A phenylalanine on a helix near the N terminus, with a lysine one turn further along, marked the site on bacterial peroxiredoxin addressed by an 83-residue minibinder. All structures and outcomes described here were model predictions, and none came from experiment.

Target sequence: MSHHQSLREVMEDFQAKRVATMDPNALKISAGQRSHLIETKNKADFVKAGDLVPDFVLEEVGGARLTRDSLLASGPLVMIFFRFAGCPVCNVALPYYDRELAPTLAELGVGLIAISPQVPERLVEIKEKHGFSFPVATDRDNRLSRYLGILYSYDEPSRQAAIANGKPIGEVTGTGTWELPMPAIVIVDRNCKVIFSDVSPDWMIRTEPESVLAAVRGLLTETERAPA

Starting binder sequence: SEELERLIEEAEEEFDKHLHELKVAREAFDEVIEAIRSGEAKKNPWEYYDKVIIDVVIDDNAEDYGESFFRALRRLVEEVAKQ

Predicted starting complex, target first:
């Protein structure tokens, strides 16, 4: 029928548009933060397959309190960690997941949730804007993201640029800090065990839906074989 | 005064930024409509949704671009994809 762009291809188009249209100094600062994360973040510190996920509580933007156990009650859970509602890259990626990931996960009985530290009253914007079929929830104080080892903090050039623009990221998120999660997908089985993680120090690189679906299908095949 | 002239320049810059953003959004929308009317959108309907997002969401602090605008665009692209 028609060719389907991968998420990487969509992000390449987005980056090309940014290069063509944004202030060059802003691009340099952004590229510097990305390079710093790529060079300094150690995969050994990130959540990985085999890890157990602790009890957690998330605040869905509509007001619901979502616990680890409530989210796992009907099956495995796919968690998408993203930065915040105003993040341009997140506004490209999350609608892509809503089209290319969410329907299949629903058919498979696998939960999907998008998670950010941004306070619910501001975070709700991205869900309403795009009409997502999945919950969007606040990780209050970055508690879960800190446990999973996926946080970063703005470097000094990025802090100075944000201050100069009058919008330190802690004011934008309502957290009061410079910390955000690196984009990540973490898949958890019903025993609270991580079966897949993909954490990206480069926020322009996001997990392809096909990788998530392969991991989910592998999990479900093993589970069906086990009941006997 | 010098302070008033500075504030005027600042306000003019903000107005011009928003006008530019609106022109970008209008051009992106016009391209989608042309692709629908020509039949070209049937090849890759969701690429046009993504293109509009890309065109209107540029910096690290994306502005709320109107929930109703994106909802209308999504419904339109969904209809094209069904055909």
């Amino acid at each position: 029928m028609s060719h389907h762009q991968s998420l990487r291809e969509v992000m390449e188009d987005f980056q090309a548009k940014r290069v063509a249209t944004m202030d060059p100094n802003a691009l340099k600062i952004s590229a510097g933060q990305r390079s710093h994360l790529i060079e300094t973040k150690n995969k050994a510190d990130f959540v990985k397959a085999g890890d157990l996920v602790p009890d957690f509580v998330l605040e869905e933007v509509g007001g619901a309190r979502l616990t680890r156990d409530s989210l796992l009650a009907s099956g495995p859970l796919v968690m998408i960690f993203f930065r915040f509602a105003g993040c341009p890259v997140c506004n490209v990626a999350l609608p892509y997941y809503d089209r290319e990931l969410a329907p299949t996960l629903a058919e498979l009985g696998v939960g999907l949730i998008a998670i950010s530290p941004q306070v619910p009253e501001r975070l709700v914007e991205i869900k309403e804007k795009h009409g997502f079929s999945f919950p969007v929830a606040t990780d209050r104080d970055n508690r879960l993201s800190r446990y999973l080892g996926i946080l970063y903090s703005y470097d000094e050039p990025s802090r100075q640029a944000a201050i100069a623009n009058g919008k330190p990221i802690g004011e934008v998120t309502g957290t009061g800090t410079w910390e955000l999660p690196m984009p990540a997908i973490v898949i958890v089985d019903r025993n609270c065990k991580v079966i897949f993680s993909d954490v990206s120090p480069d926020w322009m690189i996001r997990t392809e839906p096909e990788s998530v679906l392969a991991a989910v299908r592998g999990l479900l095949t093993e589970t069906e074989r086990a009941p006997a | 005064s010098e302070e008033l002239e500075r504030l005027i320049e600042e306000a003019e810059e903000e107005f011009d930024k928003h006008l530019h953003e609106l022109k970008v959004a209008r051009e992106a929308f016009d391209e989608v409509i042309e692709a629908i009317r020509s039949g070209e959108a049937k090849k890759n309907p969701w690429e046009y949704y993504d293109k509009v997002i890309i065109d209107v969401v540029i910096d690290d602090n994306a502005e709320d671009y109107g929930e109703s605008f994106f909802r209308a665009l999504r419904r339109l692209v969904e209809e094209v994809a069904k055909q």

The starting binder faced the target mainly through helices 3 and 4. Each mutant was made from, and compared with, the best design so far, called the template. All replacements were in the binder.

## Mutant 1

The replacements were K to Q at position 43, I to A at position 54 and D to M at position 60. Binder K43 had made a backbone hydrogen bond to target S2, I54 had rested against target F14 and K17, and D60 had grazed target P88. The predicted effect was negative. No reliable binding pose emerged, possibly because alanine left F14 poorly covered, although the other replacements may have contributed.

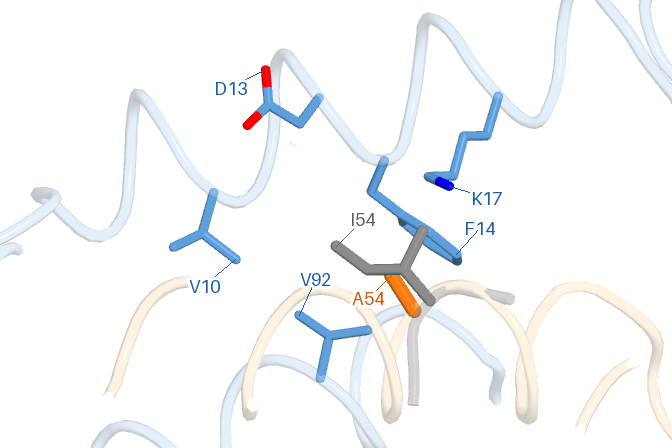
I to A at position 54, with the old side chain gray, the new one orange and target V10, D13, F14, K17 and V92 blue. Each close-up shows one of several predicted models, with close polar atoms joined by dashes; some don't hold up in repeat predictions, and the text doesn't count them.

## Mutant 2

A binder loop received D to S at position 64 and Y to S at position 65, where the old residues had brushed target E125 and K129, respectively. The pair was predicted to impair binding. The binder could no longer be placed with confidence, which such marginal contacts did not explain.

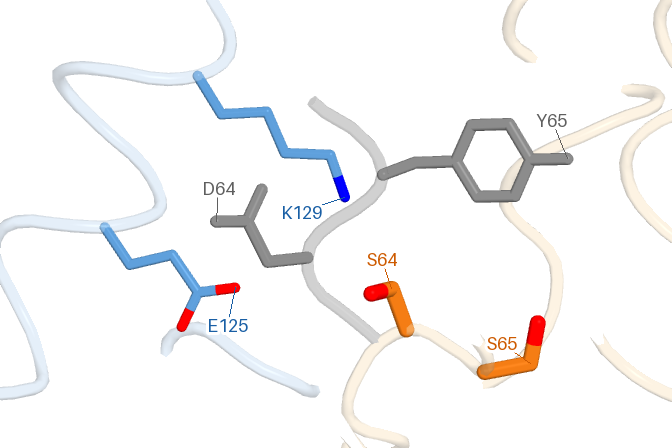
D to S at position 64 and Y to S at position 65, overlaid on the template's pose, with target E125 and K129.

## Mutant 3

K to E at position 43 accompanied I to M at position 58. The lysine had hydrogen-bonded to target S2, and the isoleucine, in helix 3, had lain against target K17 and M22. This mutant was predicted to be roughly neutral and was not kept. Binder E43 found no steady partner, while M58 met target F14 and R18, apparently trading one set of contacts for another.

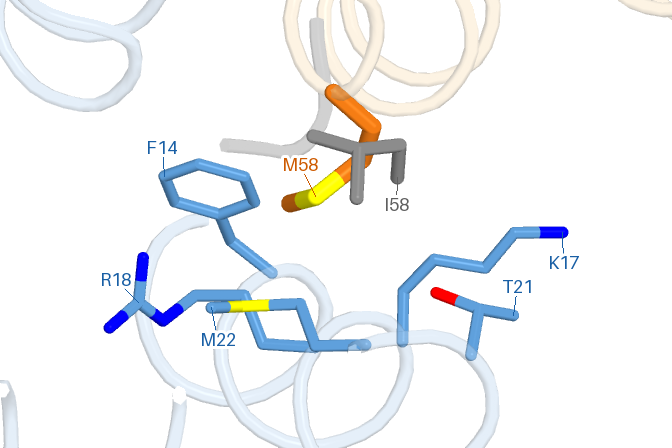
I to M at position 58, with target F14, K17, R18, T21 and M22.

## Mutant 4

Here V to A at position 57 was paired with E to D at position 67. Binder V57 had touched target P88 and N91, and E67 target E128 and K129. Predicted binding was essentially unchanged, and the template stayed. Binder A57 retained target P88, D67 retained K129, and I53 picked up N91, perhaps compensating for the shorter side chains. Aspartate still placed a negative charge near target E128.

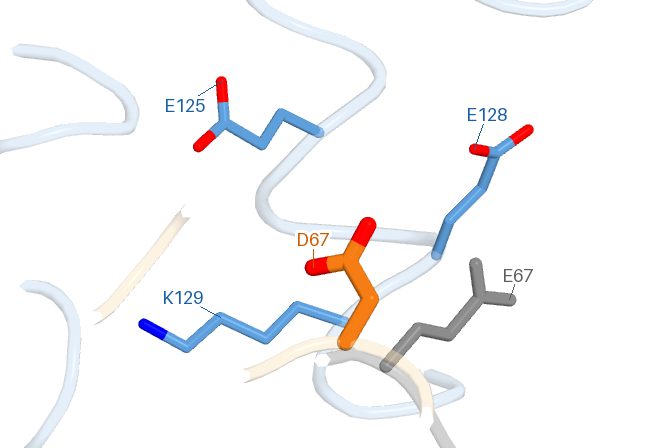
E to D at position 67, with target E125, E128 and K129.

## Mutant 5

Helix 3 received I to W at position 54 and I to M at position 58. Both isoleucines had contacted target K17, the first also F14 and the second M22. The combination was predicted to be deleterious, and its pose was uncertain. Since methionine had been tolerated in mutant 3, the bulky tryptophan was the likelier cause.

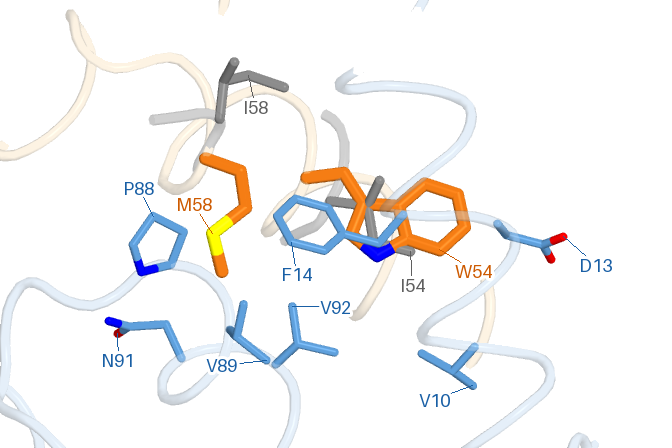
I to W at position 54 and I to M at position 58, with target V10, D13, F14, P88, V89, N91 and V92.

## Mutant 6

This mutant carried E to L at position 47 and D to N at position 60. Binder E47 had lightly touched target H3 and Q5, as D60 had target P88. The predicted effect was negative, with no dependable pose. The contacts offered little explanation, although mutant 1 had also lost D60.

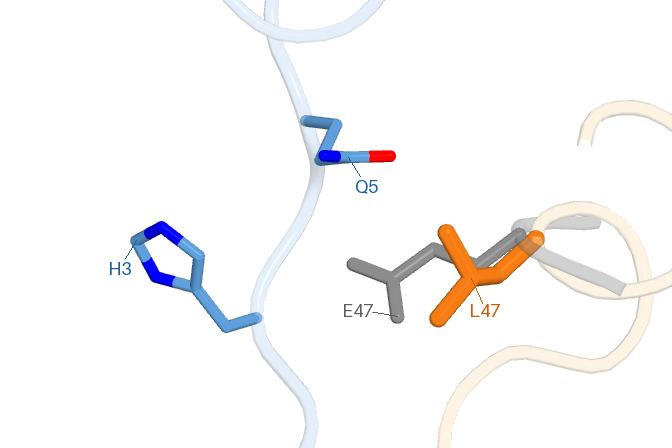
E to L at position 47, with target H3 and Q5.

## Mutant 7

V to D at position 24 was combined with I to M at position 58. Binder V24, in helix 2, had lacked a steady target contact, whereas I58 had touched target K17 and M22. The pair was predicted to improve binding greatly, and the mutant became the template.

Binder D24 formed a salt bridge with target K17, and the long, flexible M58 spread across target F14, K17, R18 and M22. Binder D50 and I54 gained target V10 and V92, respectively, while Y49 lost its hydrogen bond to target H130 and I53 left P95 and H130. Because methionine had brought no net gain in mutant 3, the salt bridge plausibly mattered, alone or together with the broader packing.

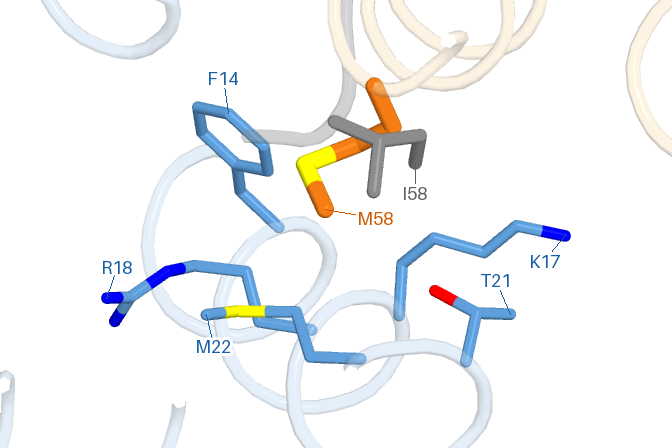
I to M at position 58, with target F14, K17, R18, T21 and M22.

## Mutant 8

The replacements were K to E at position 43 and R to K at position 74. In this template K43 had no steady partner, while R74, in helix 4, formed a salt bridge with target D98 and a hydrogen bond to the target H130 backbone. The predicted effect was positive, and both were carried forward. Binder K74 preserved the salt bridge and E43 grazed target H3, which left the gain without a clear explanation.

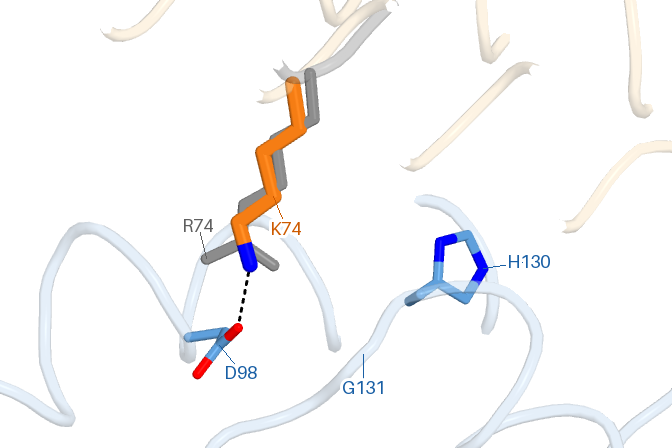
R to K at position 74, with target D98, H130 and G131.

## Mutant 9

K to R at position 51 and S to E at position 68 altered helical residues that had no steady target contact. Together they were predicted to impair binding. Neither new side chain engaged the target, and the contacts gained elsewhere, binder I54 with target D13 and binder D55 with target K17, did not account for the decline.

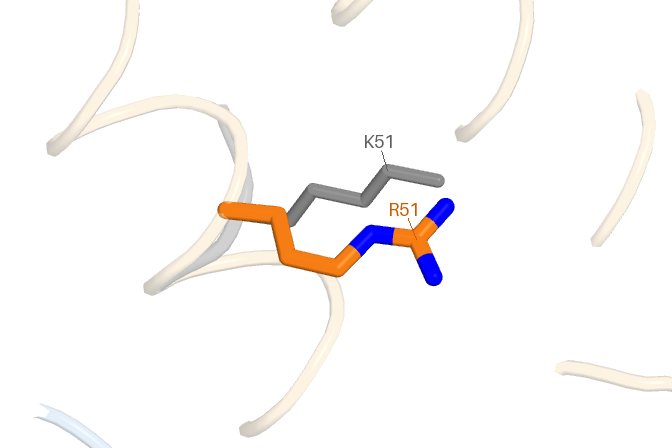
K to R at position 51, with no target residue near enough to draw.

## Mutant 10

This mutant combined K to R at position 51, N to R at position 61 and F to I at position 70. Only F70 had consistently touched the target, at K129 and H130. The predicted effect was strongly negative. Binder I70 kept both partners, V57 exchanged target F14 for N91, and E43 gained a backbone hydrogen bond to target S2. Neither arginine made steady contact, but the loop replacement at position 61 may have shifted nearby V57.

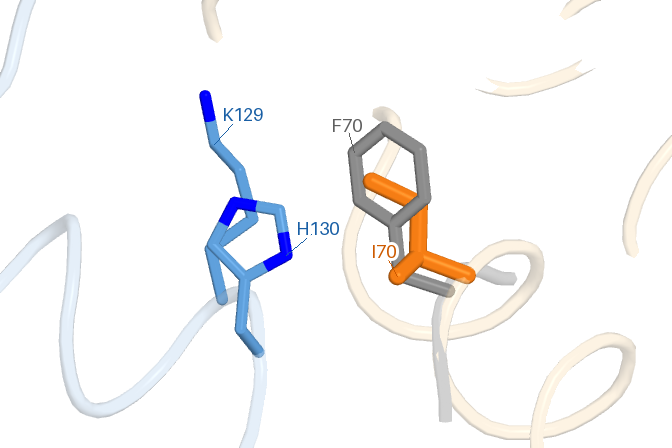
F to I at position 70, with target K129 and H130.

## Mutant 11

W to F at position 46 came with V to F at position 57. The tryptophan had rested on target R99, and the valine on target F14 and P88. This pair was predicted to be highly deleterious. Binder F46 retained R99, but F57 met target P88, N91 and K129 and left F14. Binder D24, I54 and F70 lost packing against target K17, V92 and H130, respectively, suggesting that the larger side chain at position 57 had displaced the binder.

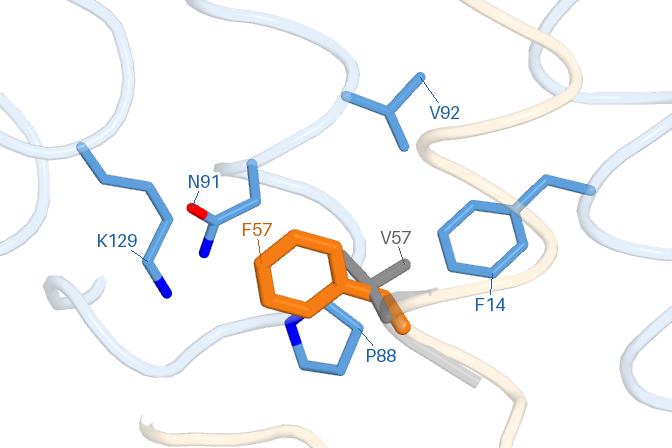
V to F at position 57, with target F14, P88, N91, V92 and K129.

## Mutant 12

Helix 3 received I to E at position 53, I to W at position 54 and M to A at position 58. Binder I53 had touched target V92; I54, target F14, K17 and V92; and M58, target F14, R18 and M22. These replacements were predicted to impair binding severely. No credible pose remained, probably because a largely nonpolar interface faced added charge, excess bulk and lost packing at once.

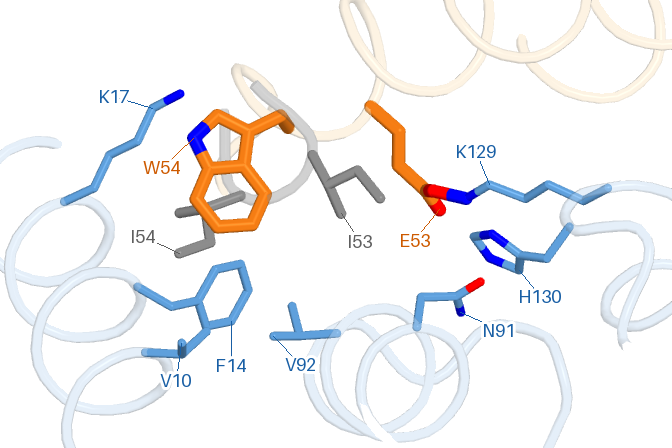
I to E at position 53 and I to W at position 54, with target V10, F14, K17, N91, V92, K129 and H130.

## Mutant 13

W to S at position 46 was paired with I to W at position 54. Binder W46 had covered target R99, and I54 had sat among target F14, K17 and V92. A large negative effect was predicted, and the pose was unresolved. Serine was probably too small to cover the arginine, and tryptophan too large for the isoleucine's space, but their effects were not separated.

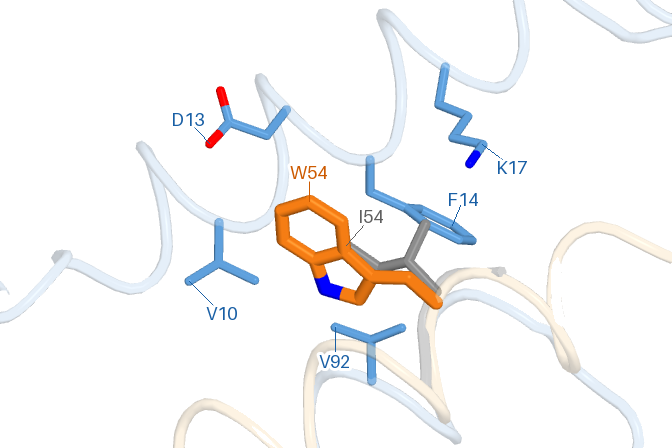
I to W at position 54, with target V10, D13, F14, K17 and V92.

## Mutant 14

The replacements were D to A at position 24, Y to Q at position 49 and F to Y at position 70. Binder D24 had paired with target K17, Y49 had skimmed target P95, R99 and H130, and F70 had contacted target K129 and H130. The set was predicted to be strongly deleterious. Binder Y70 kept both partners and Q49 still grazed R99, but A24 lost K17 entirely, making the missing salt bridge the most plausible cause.

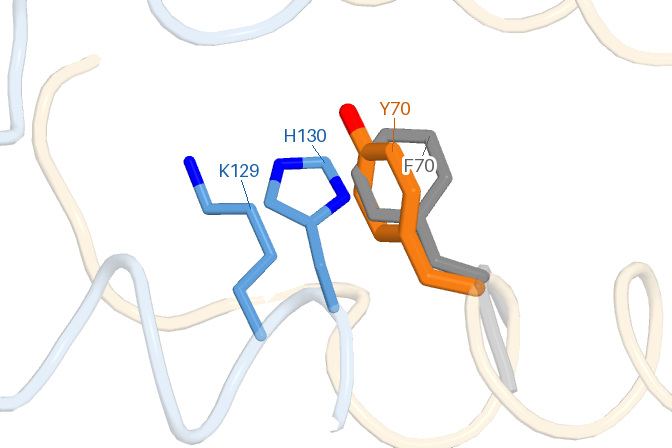
F to Y at position 70, with target K129 and H130.

## Mutant 15

This mutant carried D to A at position 55, G to S at position 66 and F to I at position 70. Binder D55 had formed a salt bridge with target K17, G66 had lacked a steady partner, and F70 had lain against target K129 and H130. The combination was predicted to be beneficial and became the template.

Binder A55 only brushed K17, S66 made no lasting contact, I70 kept both partners, and I53 lost target V92. These contacts did not explain the gain, although binder D24 may have made a second acid near K17 dispensable.

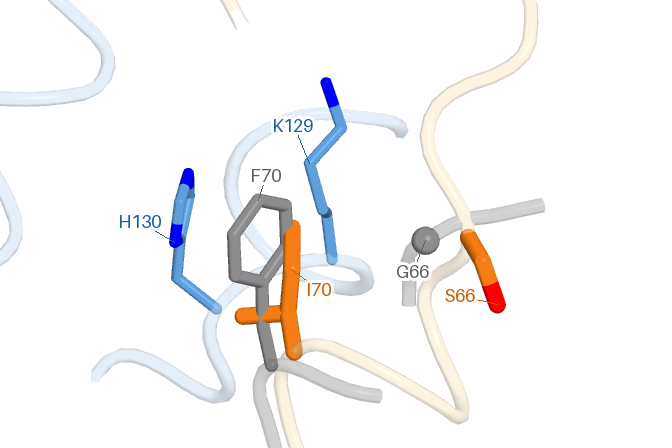
G to S at position 66 and F to I at position 70, with target K129 and H130.

## Mutant 16

Three lysines without steady target contacts were replaced: K to E at position 23, K to R at position 51 and K to R at position 82. The predicted effect was about neutral, so the template stood. The new residues likewise stayed off the target. This tolerance of R51 suggested that the accompanying replacements lay behind the declines in mutants 9 and 10.

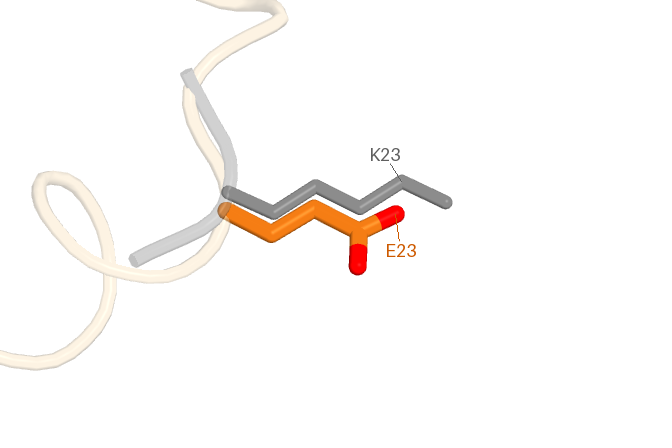
K to E at position 23, with no target residue near enough to draw.

## Final design and target preferences

Mutant 15, which inherited the replacements of mutants 7 and 8, was the best design. It was predicted to bind far better than the starting binder, with a confidently modelled interface.

Final binder sequence: SEELERLIEEAEEEFDKHLHELKDAREAFDEVIEAIRSGEAKENPWEYYDKVIIAVVMDDNAEDYSESFIRALKRLVEEVAKQ

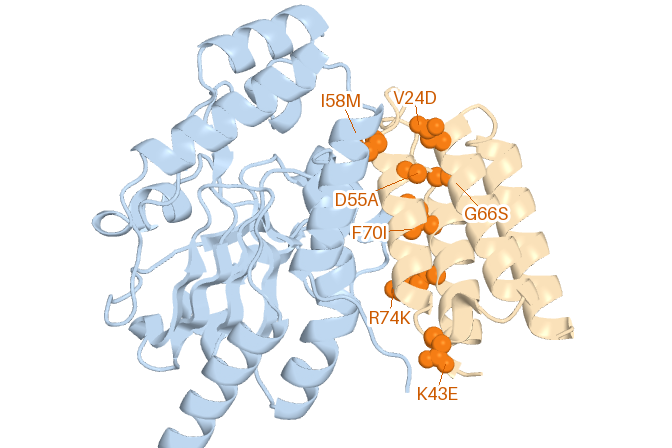
The final complex, with the target pale blue, the binder pale orange and side chains that differ from the start as orange spheres.

The predictions favored aliphatic side chains around target F14: binder I54, which also reached target K17 and V92; V57, beside target P88; and M58, extending to target R18 and M22. Around this center they favored complementary charges, with an acid at position 24 against target K17, an acid at 50 paired with target R99 and a base at 74 paired with target D98. In the final model, D24 touched K17 without a salt bridge.

Binder W46 also covered target R99, and R71 hydrogen-bonded to the target E128 backbone. Position 70 reached target K129 and H130 with either an aromatic side chain or isoleucine.

Because every mutant carried several replacements, these preferences remained inferences. With that caveat, the predictions argued against alanine or tryptophan at position 54, phenylalanine at 57 and removal of the acid at 24. More tentatively, they disfavored a charge at 53, small residues at 46 or 58, and the loop replacements tried at 60, 61, 64 and 65.